# Reshaping a nanobody against a pentapeptide repeat protein

The target was a pentapeptide repeat-containing protein from Gilliamella.

Target sequence: MDICKINEILKKHKIWLTSNGKNGCQIELDADLSYSKIVGADLRCASLDDSNLTNAKLSYTNLKGAELGFCNLEWAELCYTNLESVNLSFSNLKNADLRYANLSHANLYRAVLQSANLRGADLRYADLSETDLRDVDLS

Starting nanobody, numbered sequentially along the chain: QVQLQESGGGLVQPGGSLRLSCAASGSVDSIFYMGWYRQAPGKQRELVAAISRKSSTAYADSVKGRFTISRDNAKNTVYLQMNSLKPEDTAVYYCTAQLRRERDPYWGQGTQVTVSS

This is the structural model for those sequences.
């Protein structure tokens, strides 16, 4: 996806957030965002389910309450990301970098976290039912 | 709000096949996945299969290679093709729909599948 389109989408989403949904446009994408660089963006309550986010650079983003179910986030950079109450059910986070991410209250039901780096991450109250945690770094 | 109408259960011999259907109506544009759970007497309800809006699928290990979930977007309907049925597959099968921004899915009323000789 072209960076000018990404920036337009982010702008409309911010207006949607700050107007309580009255103006702007909520992000509702099921697109290929692999290798995208959207560091530090405000993506609260974005609907990104079924998206390809492989190798995406998402560190320092605010994804609180976002819908990220059935996403491919393999090798994604999610350091210091606010993922509080995010829906990541059925998502592939294999080899993702989640150091110091806030995953409190996140839905990780049947997510794949094999070889993910969760050092310093907050997982309190997260749903880890049936999650693949093989080789996860939690140190 | 979403309403789910299930059909296709019944009695079948081991090795047989059944096809379950679940039609969704109401706020169907808000659904981010649909699926099937099952519950046998005395057991916890367990996932059987799920399918996303783009037809990405997930299956329980116990049904991989035997069951296939699919969808017809024009009819807002999901199907579960169950082949090579075993007595261990006997359960009430529930259709589910998970909506965006909602923690709890919607559930159908359930349909009985019985596999016995």
């Amino acid at each position: 996806m072209d960076i000018c389109k990404i920036n337009e989408i982010l702008k409309k989403h911010k207006i949607w957030l700050t107007s309580n949904g009255k103006n702007g446009c909520q992000i509702e994408l099921d697109a290929d965002l692999s290798y995208s660089k959207i560091v530090g963006a405000d993506l609260r309550c974005a609907s990104l389910d079924d998206s390809n986010l492989t190798n995406a650079k998402l560190s320092y983003t605010n994804l609180k309450g976002a819908e990220l179910g059935f996403c491919n986030l393999e090798w994604a950079e999610l350091c210091y990301t606010n993922l509080e109450s995010v829906n990541l059910s059925f998502s592939n986070l294999k080899n993702a970098d989640l150091r110091y991410a806030n995953l409190s209250h996140a839905n990780l039901y049947r997510a794949v976290l094999q070889s993910a780096n969760l050092r310093g991450a907050d997982l309190r109250y997260a749903d880890l039912s049936e999650t693949d945690l093989r080789d996860v770094d939690l140190s | 709000q979403v309403q789910l109408q299930e059909s296709g259960g019944g009695l079948v011999q081991p090795g047989g096949s059944l096809r379950l259907s679940c039609a969704a109506s109401g706020s169907v544009d808000s659904i981010f996945y649909m699926g099937w759970y099952r519950q046998a007497p005395g057991k916890q309800r367990e996932l059987v299969a799920a399918i996303s809006r783009k037809s990405s699928t997930a299956y329980a290990d116990s049904v991989k290679g035997r069951f296939t979930i699919s969808r017809d977007n024009a009819k807002n309907t999901v199907y579960l093709q169950m082949n090579s049925l075993k007595p261990e597959d006997t359960a009430v099968y529930y259709c589910t729909a998970q909506l965006r921004r909602e923690r709890d899915p919607y559930w159908g009323q359930g349909t009985q599948v019985t596999v016995s000789s």

Every structure and effect described here was computed rather than measured.

## Step 1: A50T and S52H

When A50T and S52H were introduced into CDR2, the predicted complex was far weaker. In the parent, here the starting nanobody, A50 rested against target F90, while S52 hydrogen-bonded to target D50 and touched F70. The variant could not be placed reliably, perhaps because larger side chains crowded this patch.

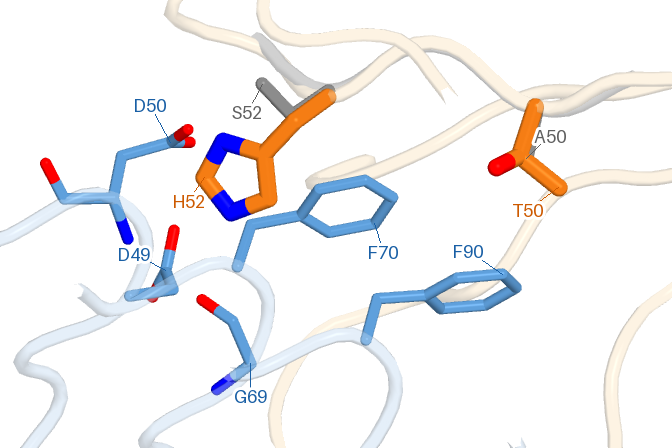
A50T and S52H laid onto the parent's pose, with old side chains gray, new ones orange and target residues, including D50, F70 and F90, blue. Here and below, any dashes link polar atoms that lie close in one sampled model; the text counts only contacts that most of the models share.

## Step 2: S52N and R101K

Incorporating S52N and R101K sharply reduced predicted affinity. The parent's R101, in CDR3, formed a salt bridge with target E67 and hydrogen bonds to the backbone of C45 and G65. Lysine keeps the charge with fewer donors, but with S52 also replaced and the binding mode uncertain, neither substitution could be singled out.

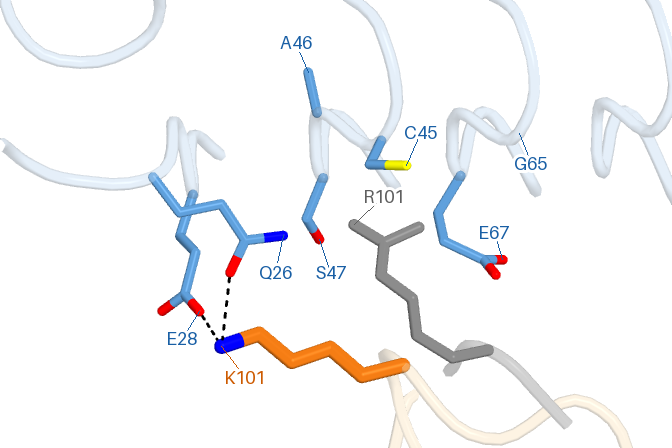
R101K beside target C45, G65 and E67.

## Step 3: F32D, S52D and R53Y

For predicted binding, F32D, S52D and R53Y together were very harmful. In CDR1, F32 had covered target D49, G69, F70 and N87, whereas R53 only grazed target D50. No dependable pose emerged; the new aspartates may have been repelled by the target's acidic D49 and D50.

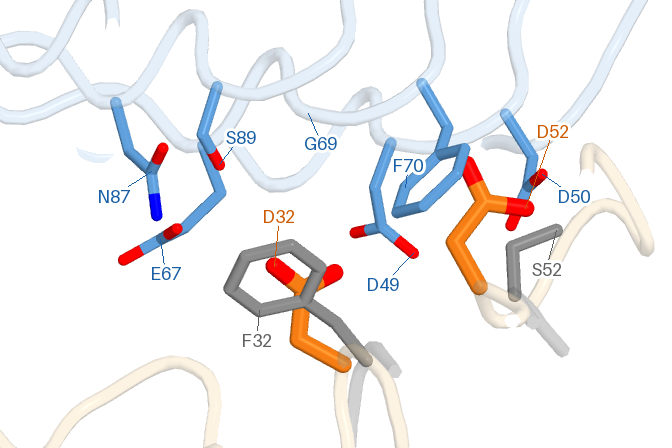
F32D and S52D laid onto the parent's pose, near target D49, D50 and F70.

## Step 4: F32Y and Y33W

With F32Y and Y33W, the binder's modelled hold was essentially unchanged, and the parent stayed. Y32 added hydrogen bonds to target S89 and the G69 backbone, while W33 preserved the packing against target F70 and F90. Binder R101 lost its backbone hydrogen bond to target E67, possibly offsetting those additions.

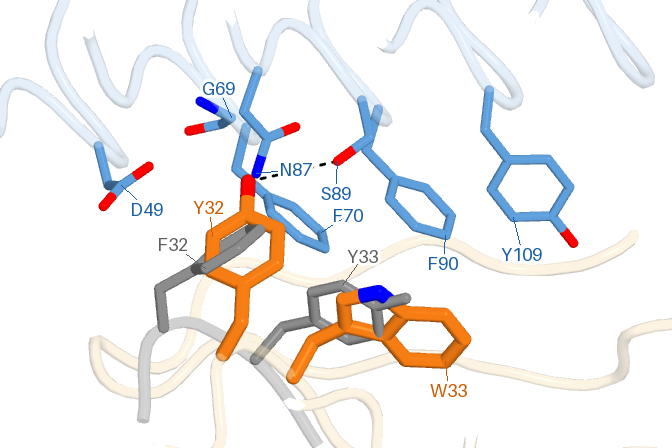
F32Y and Y33W with target G69, F70, S89 and F90.

## Step 5: S52Y and S56R

When S52Y and S56R were introduced, the computed complex was much weaker and had no convincing orientation. Both CDR2 serines had sat against target F70, where there may be too little room for such bulky replacements.

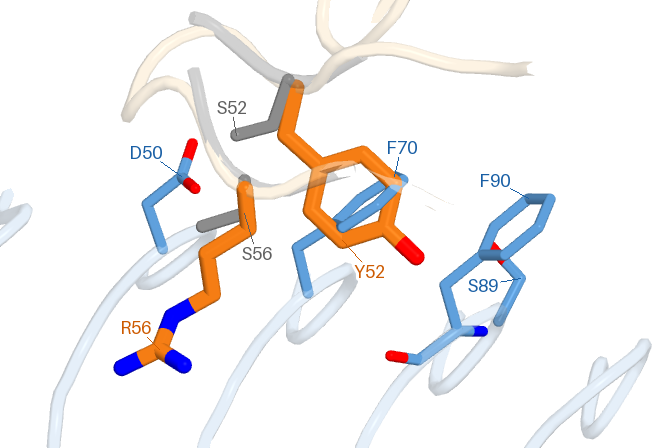
S52Y and S56R laid onto the parent's pose, near target D50 and F70.

## Step 6: R100K and R101Y

Incorporating R100K and R101Y hardly altered predicted affinity, and neither was kept. K100 retained the salt bridge to target D49 and added a hydrogen bond to S47. Y101 traded the salt bridge with target E67 for packing and hydrogen-bonded to Q26, suggesting that position 101 did not need a charge.

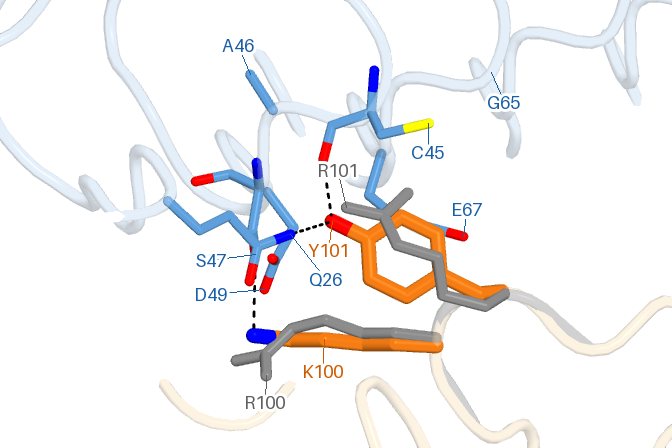
R100K and R101Y with target Q26, S47, D49 and E67.

## Step 7: F32L and S52Y

F32L with S52Y was severely harmful to predicted binding, leaving the pose unresolved. Leucine removed the ring lying against target G69 and F70, and tyrosine replaced the compact partner of target D50. Every variant that altered S52 had fared badly, which implicated that serine, although it was never changed alone.

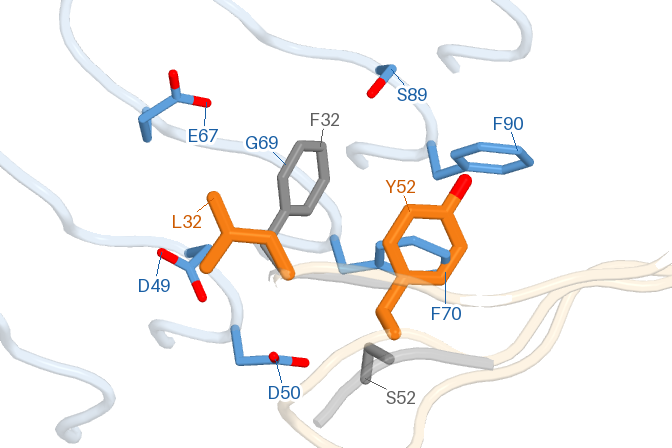
F32L and S52Y laid onto the parent's pose, near target D50, G69 and F70.

## Step 8: F32N, K54N and Y59E

With F32N, K54N and Y59E, the predicted hold loosened. The parent's K54 had contacted target D30 and D50, and the backbone of its Y59 had hydrogen-bonded to target R110. The new contacts were uncertain, but losing the F32 ring and a positive charge near acidic residues could both have mattered.

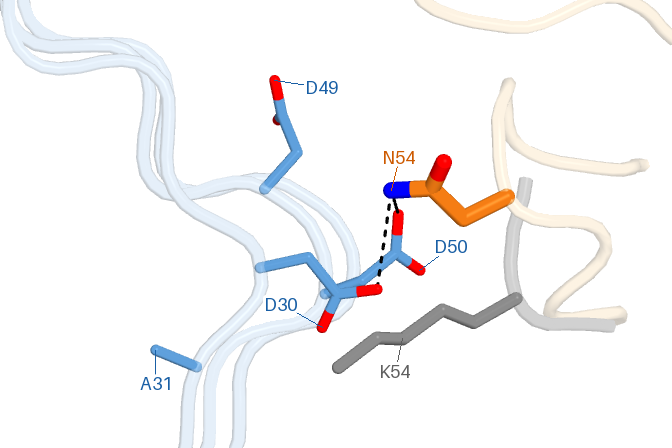
K54N beside target D30 and D50.

## Step 9: Y33I, S56N and A58N

When Y33I, S56N and A58N were introduced, the predicted complex was tighter, and this design became the parent. I33 kept tyrosine's contacts with target F70 and F90. N56 gained a hydrogen bond to target D50, as did the binder's K54 backbone. N58 still touched target F90, but also reached F70 and hydrogen-bonded to R110. The small amides plausibly helped by adding polar contacts while preserving packing, though no substitution was tested separately.

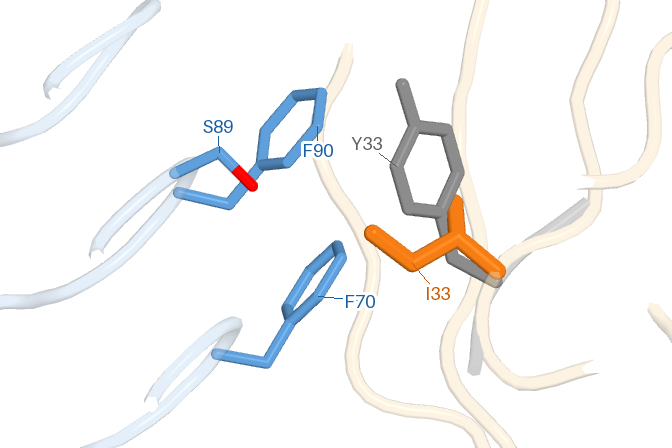
Y33I beside target F70 and F90.

## Step 10: I33L and I51P

Incorporating I33L and I51P greatly reduced predicted affinity and left no trustworthy pose. Binder I33 had lain against target F70 and F90, while I51 only brushed F70. Proline restricts the backbone and lacks an amide hydrogen, so it may have distorted CDR2 next to S52; leucine's different branching could also have contributed.

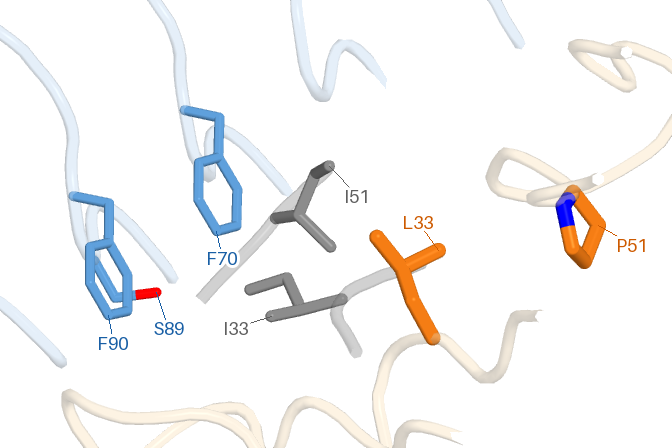
I33L and I51P with target F70 and F90.

## Step 11: S30I and R101F

For predicted binding, S30I with R101F was inconsequential, so the parent stood. Binder position 30 made no lasting contact either way. In this parent, R101 touched target C45 and hydrogen-bonded through its backbone to E67. F101 kept both and spread across target A46, S47 and E67, without an evident net benefit.

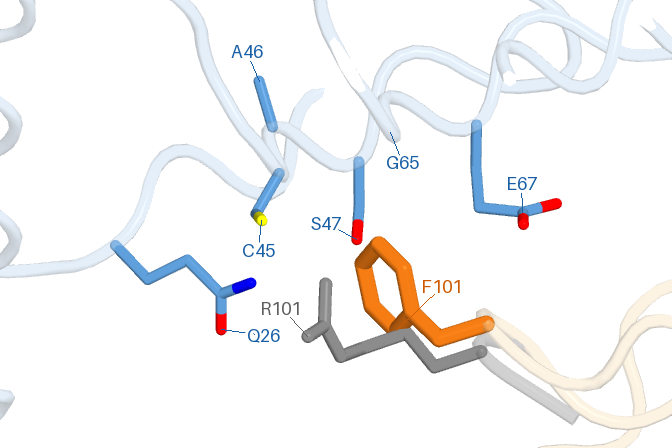
R101F beside target C45, A46, S47 and E67.

## Step 12: K54A and R101F

With K54A and R101F, the modelled hold tightened, giving a new parent. A54 gave up lysine's contacts with target D30 but kept the backbone hydrogen bond to D50, and F101 packed as in step 11. Binder F32 gained contact with target D50, while R100 lost its salt bridge to target D49. The contrast with step 11 pointed to K54A or the pairing, unless S30I had masked a benefit of R101F.

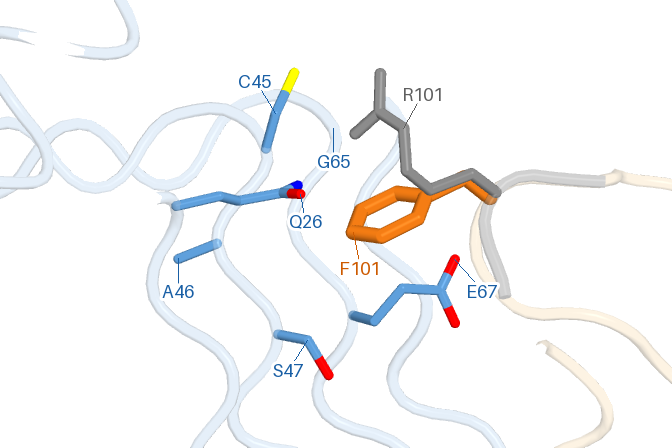
R101F with target C45, A46, S47 and E67.

## Step 13: F32S, S55G and R100K

When F32S, S55G and R100K were introduced, the predicted complex was about as tight as the parent's, and none was kept. S32 lost nearly all the ring's packing, and binder A54 lost its backbone hydrogen bond to target D50. K100 gained a salt bridge to target E28 and a hydrogen bond to S47, perhaps compensating. Binder position 55 had no consistent contact before or after.

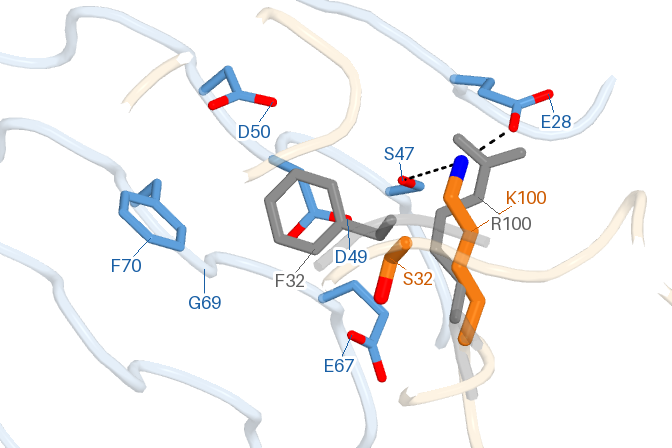
F32S and R100K with target E28, S47, D49 and F70.

## Step 14: S30R and Q98H

Incorporating S30R and Q98H left predicted affinity about the same, and the parent remained. Neither original residue engaged the target steadily. R30 only skimmed target Q26 and E28, and H98 grazed target E67 and N87, probably too lightly to matter.

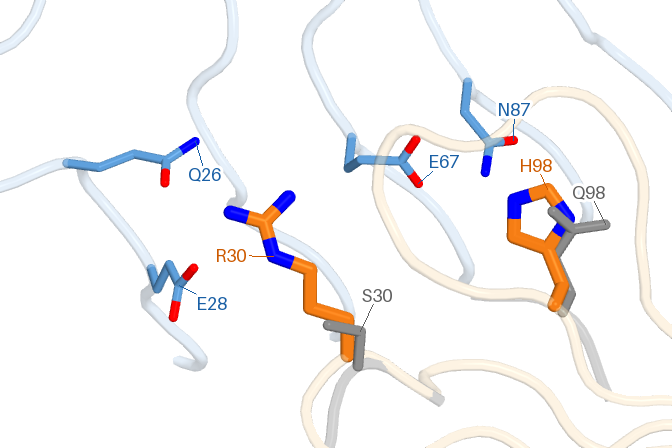
S30R and Q98H near target Q26, E28, E67 and N87.

## Step 15: F32S, A54S and R103P

For predicted binding, F32S, A54S and R103P together were harmful. S54 hydrogen-bonded to target D30 and D50, but S32 again shed most of its packing. In CDR3, P103 lost arginine's hydrogen bond to the target's H105 backbone. The losses apparently outweighed the gains.

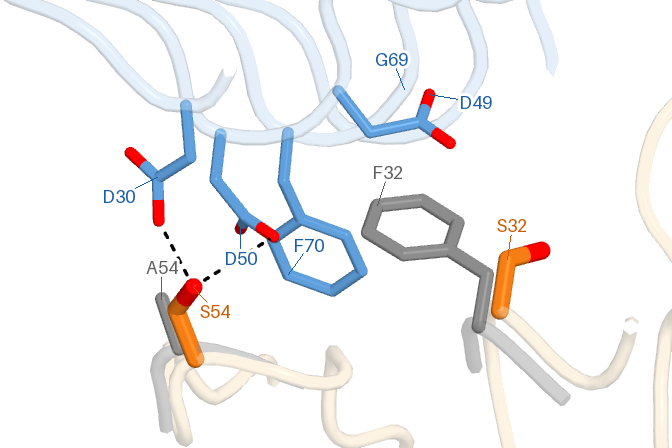
F32S and A54S with target D30, D49, D50 and F70.

## Step 16: Y59K and R103Y

With Y59K and R103Y, the computed hold loosened. K59 preserved the backbone hydrogen bond to target R110. Y103 exchanged the bond to target H105 for packing against N107 and a hydrogen bond to D127. Together with step 15, this hinted that arginine suited position 103, although Y59K could have shared the blame.

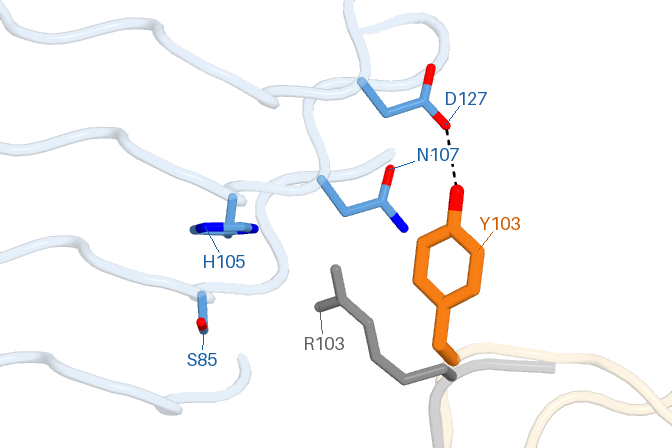
R103Y beside target H105, N107 and D127.

## Step 17: Q98H and R100K

When Q98H and R100K were introduced, the complex was predicted to be about equally tight, so the parent stayed. Where R100 had only touched target E67, K100 added salt bridges to target E28 and D49 and a hydrogen bond to S47. H98 merely brushed target N87, and binder R103 lost its bond to target H105, possibly cancelling the gain.

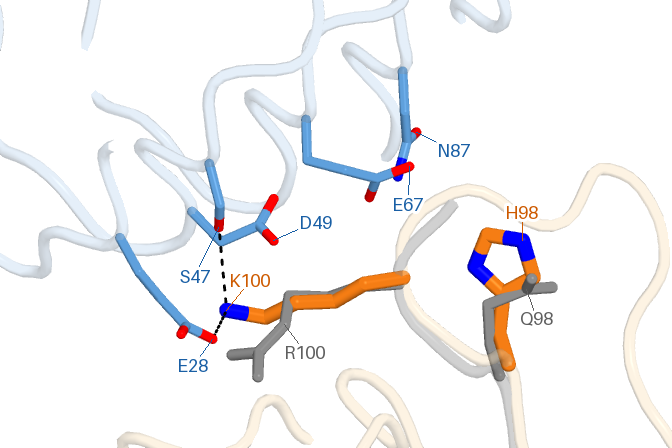
Q98H and R100K with target E28, S47, D49 and N87.

## Step 18: S30R and R100K

Incorporating S30R and R100K boosted predicted affinity, and both were kept. K100 exchanged packing against target E67 for a salt bridge to D49 and a hydrogen bond to S47. R30 made no persistent contact, though its charge might complement the acidic surface nearby. Each substitution had appeared in neutral combinations, and the contacts did not fully explain why this pair did better.

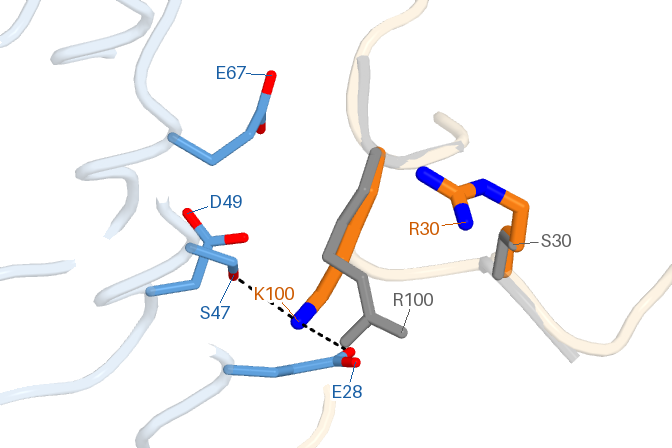
S30R and R100K with target E28, S47, D49 and E67.

## The final design

The best design came from step 18 and was predicted to bind far better than the start, with a confidently modelled interface. It carried S30R, Y33I, K54A, S56N, A58N, R100K and R101F.

Final sequence: QVQLQESGGGLVQPGGSLRLSCAASGSVDRIFIMGWYRQAPGKQRELVAAISRASNTNYADSVKGRFTISRDNAKNTVYLQMNSLKPEDTAVYYCTAQLKFERDPYWGQGTQVTVSS

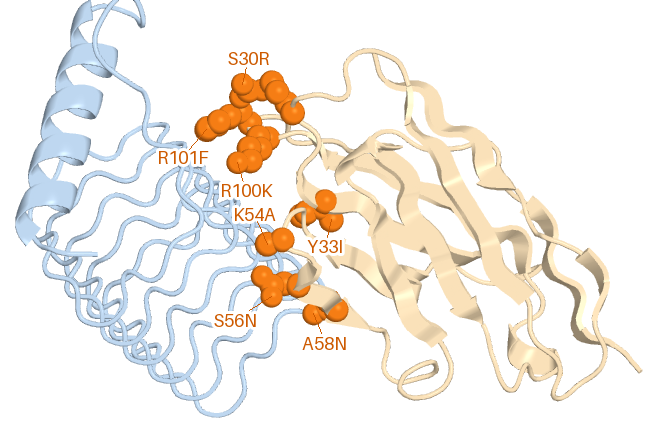
The whole final complex, with the target pale blue, the binder pale orange and side chains that differ from the start as orange spheres.

## What this target wants from a binder

The predictions favored covering the target's F70 and F90 while pairing with the polar residues around them. Binder F32, I33 and A50 supplied nonpolar packing. Small polar side chains suited CDR2, where S52 and N56 hydrogen-bonded to target D50 and N58 to target R110. The backbones of binder A54 and Y59 reinforced those sites, while framework Y37 and L47 met target Y109 and R110.

In CDR3, the favored combination was lysine at 100 facing target S47 and D49, an aromatic ring at 101 over target C45 and E67, and arginine at 103 reaching the target's H105 backbone.

The predictions argued most strongly against replacing binder S52 with anything larger or acidic. Variants with proline at 51 or without R103 also suffered, and none lacking an aromatic ring at 32 improved. Because substitutions always came in groups, these preferences remain inferences, and extra contacts alone often left predicted binding unchanged.